Editing a nanobody against a Spirosoma DUF3568 protein

The target is a DUF3568 domain-containing protein from Spirosoma: MNNIFCGLFIVGILSACSGNGDLSISVSDSDDEYEFVAKYDKAKTQRVQDFINARMAPATSVKGDHVDITTKLDDNTEFKLEEDEGRLRILLDKDANTDASYHRIKSMCEGVKRIIQEK

The starting nanobody, numbered sequentially along its chain: EVQLVESGGGLVQPGGSLRLSCAASGRTSSISLMGWFRQAPGQEREFVALISWKNGFKDYSDSAKGRFTISRDNAKNTVYLQMNSLKPEDTGVYFCAAIISSSVSQTYWGQGTQVTVSS

Nothing here was measured; every structure and outcome is a computed prediction.

1. In the binder, Lys58 makes a backbone hydrogen bond to target Arg114, while Asp59 touches target Phe51 and forms salt bridges with target Arg55 and Arg114. Does editing lysine 58 to arginine and aspartate 59 to glutamate leave binding unchanged? No, predicted binding drops sharply, and the mutant has no reliable placement on the target. Both charges are preserved, so side-chain length or shape may be responsible.

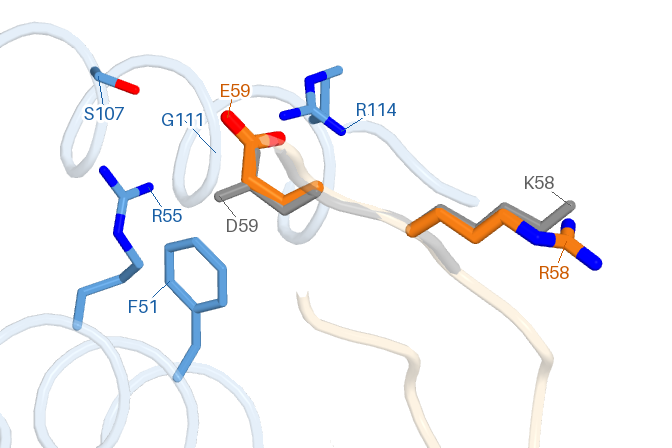
Lysine 58 to arginine and aspartate 59 to glutamate on the starting pose, with old side chains gray, new ones orange, and target Phe51, Arg55 and Arg114 blue. In every panel, a dashed line is a polar contact in that particular model; the text follows the consensus of the predictions, so the two can differ.

2. Binder Leu33 rests against target Asp50 and Phe51, and binder Ile99 against target Asp50 and Ala54. True or false: leucine 33 to histidine with isoleucine 99 to lysine would favor binding. False; the pair is predicted to disfavor it strongly. No convincing complex emerges, perhaps because polar side chains are costly to bury where hydrophobic ones sat.

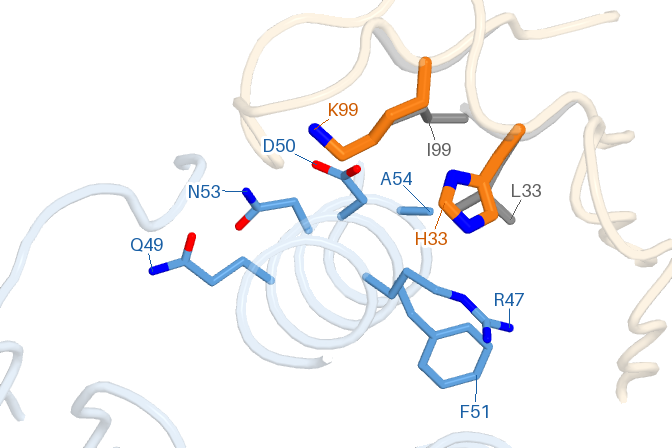
Leucine 33 to histidine and isoleucine 99 to lysine on the starting pose, near target Asp50, Phe51 and Ala54.

3. In the binder's CDR2 loop, Asn55 hydrogen-bonds to target Glu118, and Lys58 to target Arg114. What's the likely effect of asparagine 55 to threonine with lysine 58 to threonine? A predicted gain in binding, so this mutant becomes the parent for further edits. Thr58 keeps the backbone bond, while Thr55 only grazes target Arg47 and Glu118. These contacts don't explain the gain.

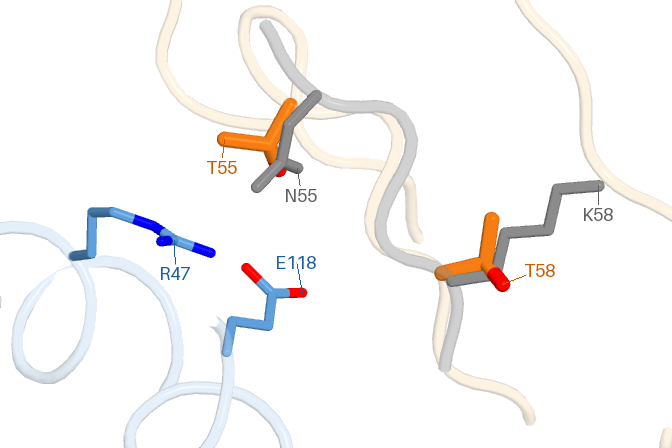
Asparagine 55 to threonine and lysine 58 to threonine, with target Arg47 and Glu118.

4. Binder Phe57 lies against target Phe51, Arg114 and Ile115, and binder Ser105 hydrogen-bonds to target Asp50 and Asn53. Where does phenylalanine 57 to tyrosine with serine 105 to alanine stand relative to the parent? Far behind in predicted binding, with no dependable pose. Adding a hydroxyl at a largely hydrophobic patch could hurt, as could removing one that makes hydrogen bonds.

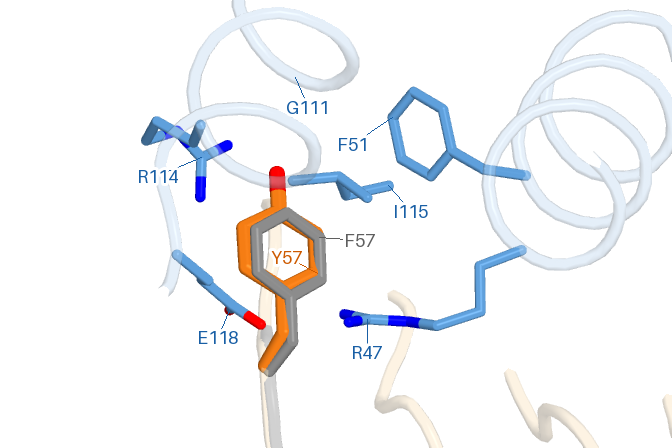
Phenylalanine 57 to tyrosine on the parent's pose, near target Phe51, Arg114 and Ile115.

5. Binder Leu50 contacts target Phe51 and Arg55, while binder Val104 brushes target Lys63. Does leucine 50 to phenylalanine with valine 104 to leucine improve recognition? No, predicted recognition is much worse, and the binder's placement becomes uncertain. A rigid ring may crowd position 50, though neither edit is tested alone.

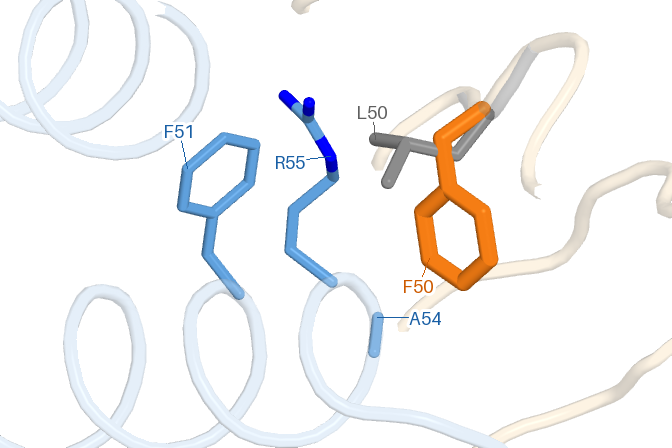
Leucine 50 to phenylalanine on the parent's pose, near target Phe51, Ala54 and Arg55.

6. In the binder's CDR3, Ser102 skims target Gln46, and Ser105 hydrogen-bonds to target Asp50 and Asn53. Does serine 102 to glycine with serine 105 to threonine raise binding? It doesn't; predicted binding is about flat, and the parent stays. Gly102 remains peripheral, and Thr105 keeps its bond and packing with target Asn53, which may be enough without the other bond.

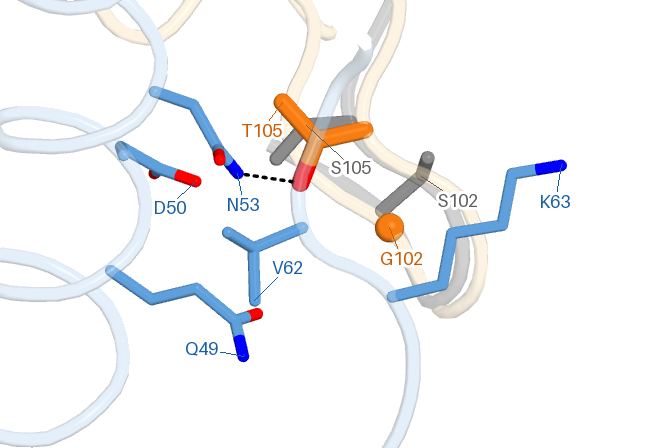
Serine 102 to glycine and serine 105 to threonine, with target Asp50, Asn53 and Lys63.

7. Binder Leu33, in CDR1, touches target Asp50 and Phe51, while binder Thr107 has no steady partner. Does leucine 33 to phenylalanine with threonine 107 to isoleucine leave binding unchanged? No, predicted binding goes up, and both edits carry forward. Phe33 keeps leucine's contacts and adds target Arg47, while Ile107 lightly meets target Asn53, Ala54, Ala57 and Ser61. Extra hydrophobic surface from either may improve the fit.

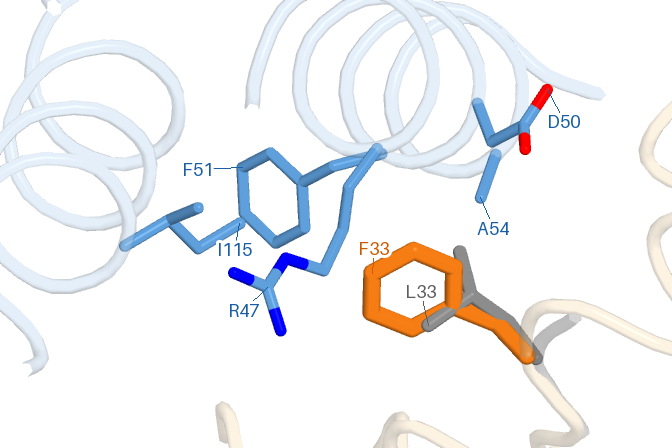
Leucine 33 to phenylalanine, with target Arg47, Asp50 and Phe51.

8. Binder Ser52 and Val104 graze target Arg47 and Lys63, respectively; binder Ser105 hydrogen-bonds to target Asn53 and leans on target Lys63. True or false: serine 52 to glycine, valine 104 to proline and serine 105 to threonine together would favor binding. True, by prediction, and this is the new parent. Gly52 and Pro104 make no steady contacts, but Thr105 hydrogen-bonds to target Asp50 and nestles against target Asn53. Binder Thr55 also gains a bond to target Arg47, and binder Ser101 now touches target Gln46. Glycine and proline may help indirectly by reshaping the loops.

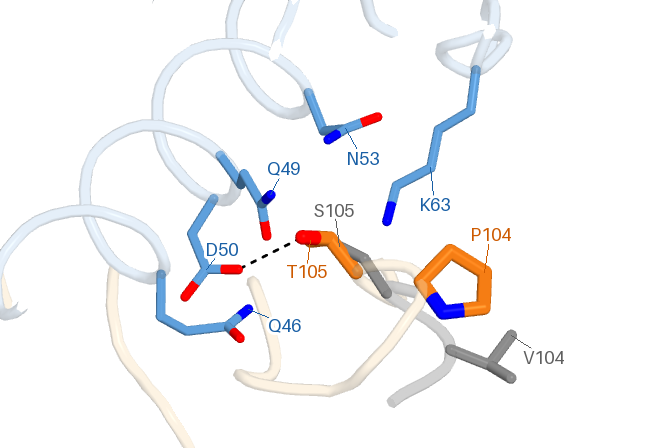
Valine 104 to proline and serine 105 to threonine, with target Asp50, Asn53 and Lys63.

9. Binder Ser32 hydrogen-bonds to target Asp50, binder Asp59 bridges target Arg55 and Arg114, and binder Ser102 now has a backbone bond to target Gln46. What's the likely effect of serine 32 to histidine, aspartate 59 to glutamate and serine 102 to histidine? A large predicted loss in binding. Those interactions all survive, but binder Ser101 loses target Gln46 and Asp50, and binder Phe57 loses target Gly111. The larger side chains may displace their neighbors.

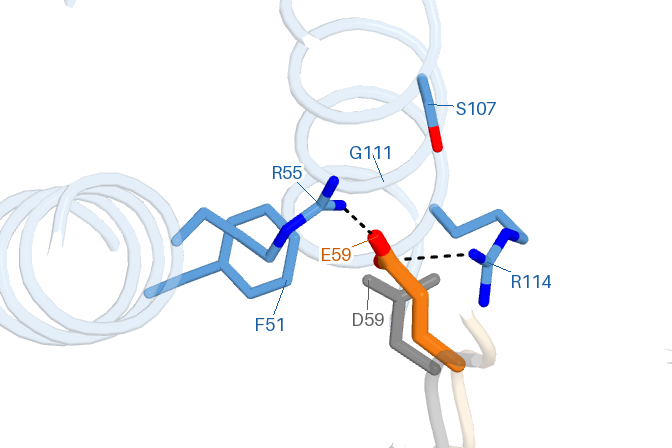
Aspartate 59 to glutamate, with target Phe51, Arg55 and Arg114.

10. Binder Thr58 and Ser102 make backbone bonds to target Arg114 and Gln46, respectively, and binder Ser101 hydrogen-bonds to target Asp50. Where do threonine 58 to asparagine, serine 101 to alanine and serine 102 to alanine leave the mutant? About level with the parent in predicted binding, so the edits are not kept. Both backbone bonds persist. Ala101 loses the bond to target Asp50, suggesting that this one is dispensable.

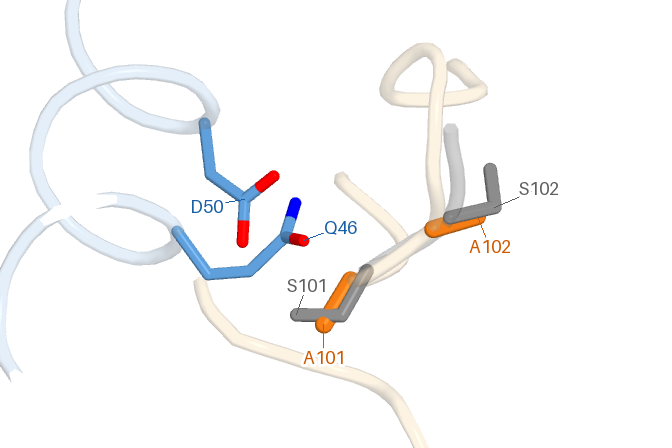
Serines 101 and 102 to alanine, with target Gln46 and Asp50.

11. Binder Phe33 now sits against target Asp50, Phe51 and Ile115, and binder Asp59 pairs with target Arg55 and Arg114. Does phenylalanine 33 to glutamate with aspartate 59 to serine improve recognition? No, predicted recognition worsens greatly, leaving no credible pose. Glutamate probably repels target Asp50, and neutral serine cannot replace the salt bridges.

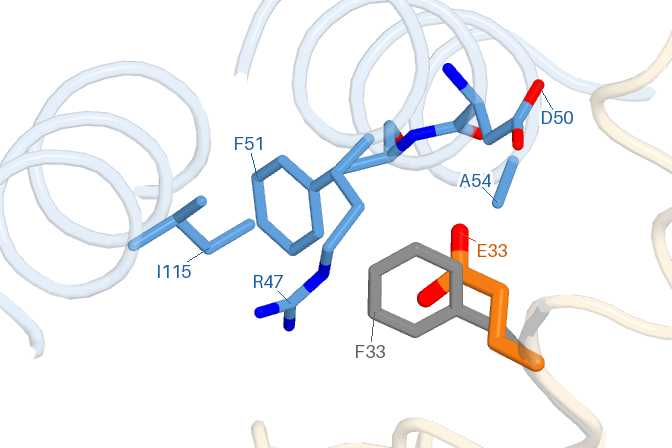
Phenylalanine 33 to glutamate on the parent's pose, near target Asp50, Phe51 and Ile115.

12. Binder Thr58 has its backbone bond to target Arg114, and binder Ser101 contacts target Gln46 and Asp50. Does threonine 58 to tryptophan with serine 101 to tyrosine raise binding? It doesn't; predicted binding falls steeply. Trp58 hardly reaches target Arg114, Tyr101 lies against target Gln46 and Arg47, and binder positions 32 and 101 both lose their bonds to target Asp50. The bulky rings may push the loops out of place.

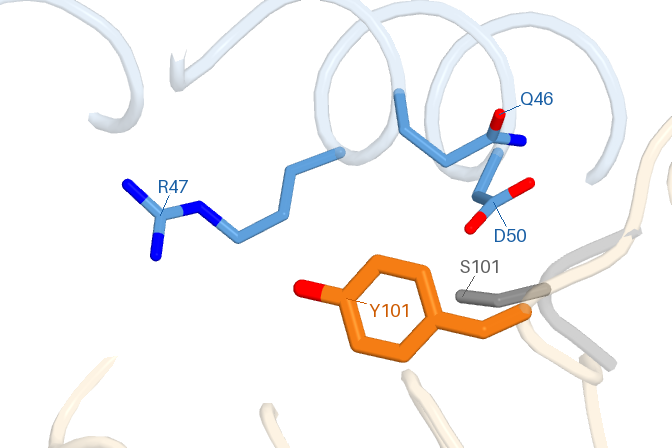
Serine 101 to tyrosine, with target Gln46, Arg47 and Asp50.

13. Binder Ile100 just brushes target Asp50, and binder Ser102 bonds to target Gln46. Does isoleucine 100 to valine with serine 102 to glycine leave binding unchanged? Yes, predicted binding is essentially unchanged, and the parent stays. Both contacts remain, plausibly because a glancing touch and a backbone bond ask little of these side chains.

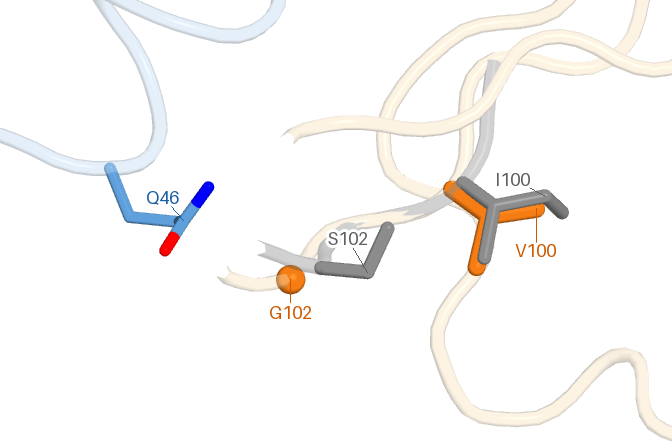
Isoleucine 100 to valine and serine 102 to glycine, with target Gln46.

14. Binder Ser102 and Thr105 hydrogen-bond to target Gln46 and Asp50, respectively. True or false: serine 102 to threonine with threonine 105 to leucine would favor binding. False; the pair is expected to disfavor it. Thr102 has no steady contact, Leu105 rests on target Asn53 and Ser61, and binder Thr55 loses its bond to target Arg47. The lost hydrogen bonds probably outweigh a new one between binder Ser101 and target Gln46.

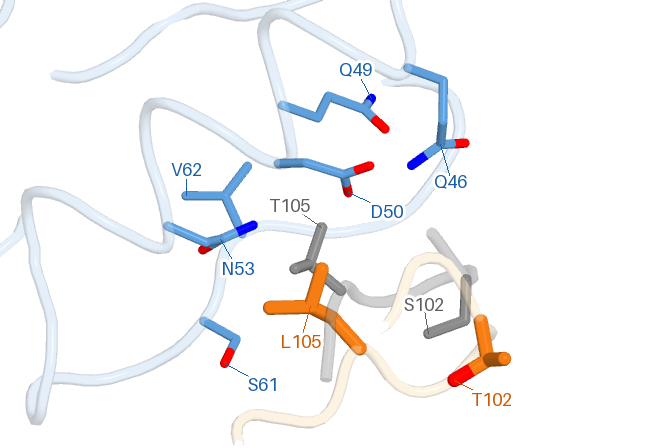
Serine 102 to threonine and threonine 105 to leucine, with target Gln46, Asp50, Asn53 and Ser61.

15. Binder Asp59 engages target Phe51, Arg55 and Arg114, while binder Ile100 skims target Asp50. What's the likely effect of aspartate 59 to tyrosine with isoleucine 100 to serine? A large loss in predicted binding, with no trustworthy complex. Losing the charge that complements two arginines is a plausible cause, though serine could also unsettle CDR3.

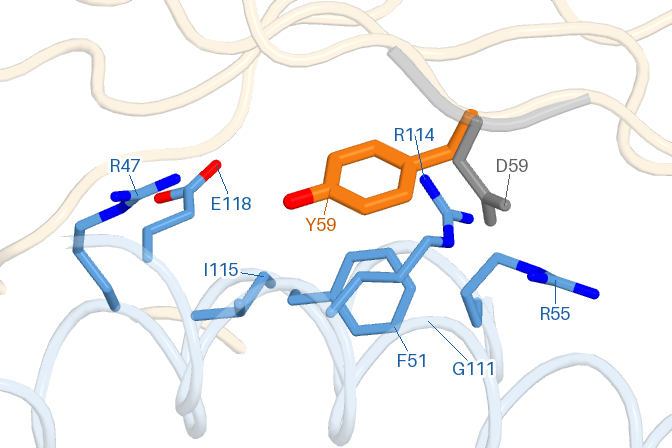
Aspartate 59 to tyrosine on the parent's pose, near target Phe51, Arg55 and Arg114.

16. Binder Ser32 hydrogen-bonds to target Asp50, binder Leu50 covers target Phe51 and Ala54, and binder Ser103 has no steady partner. Where do serine 32 to threonine, leucine 50 to valine and serine 103 to alanine leave the mutant? Behind the parent in predicted binding. Thr32 keeps its bond and Ala103 stays free, but Val50 no longer reaches target Ala54, and binder Thr55 loses its bond to target Arg47. Valine may be too short to fill the space.

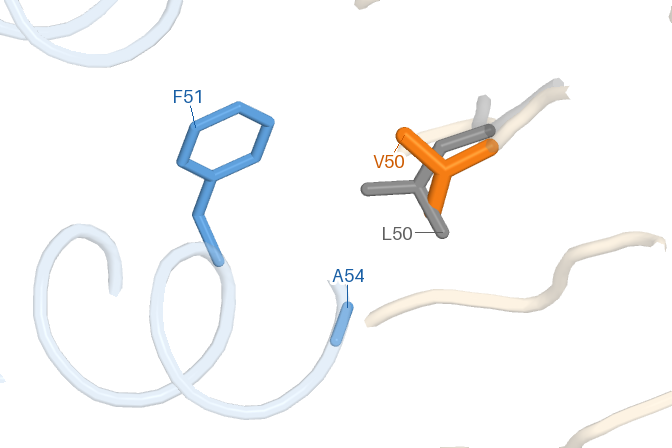
Leucine 50 to valine, with target Phe51 and Ala54.

The best design is mutant 8, far ahead of the start in predicted binding. It carries Phe33, Gly52, Thr55, Thr58, Pro104, Thr105 and Ile107: EVQLVESGGGLVQPGGSLRLSCAASGRTSSISFMGWFRQAPGQEREFVALIGWKTGFTDYSDSAKGRFTISRDNAKNTVYLQMNSLKPEDTGVYFCAAIISSSPTQIYWGQGTQVTVSS

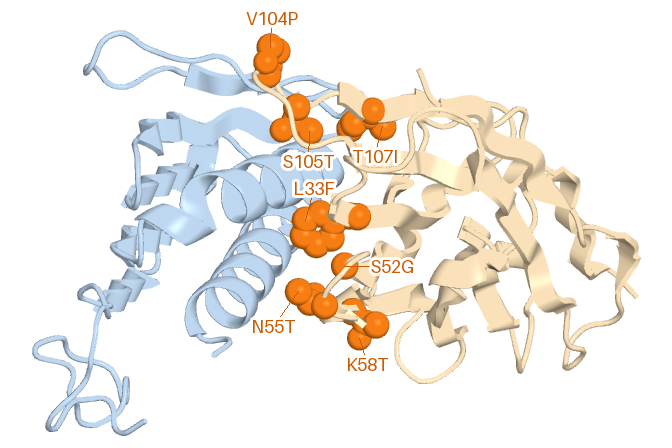
The final complex, with the target pale blue, the binder pale orange, and side chains that differ from the start as orange spheres.

The predictions favor a binder that surrounds target Phe51 with hydrophobic side chains: phenylalanine at binder positions 33 and 57, and leucine at 50. Binder Ile99 extends this cover to target Ala54, while framework Phe37, Phe47 and Trp109 meet target Arg55 or Ala57. Alongside, they favor binder Asp59 paired with target Arg55 and Arg114. Every mutant replacing it fares far worse, though each carries other edits.

Around target Arg47, Asp50 and Asn53, the predictions favor small hydroxyl side chains such as binder Ser32, Thr55 and Thr105. Binder positions 58 and 100 to 102 tolerate some modest substitutions. Because edits came in groups, the cautions are inferences: avoid charged or polar residues at binder positions 33 and 99, resizing Leu50, adding a hydroxyl to Phe57, leucine at 105, and bulky rings at 32, 58, 101 or 102.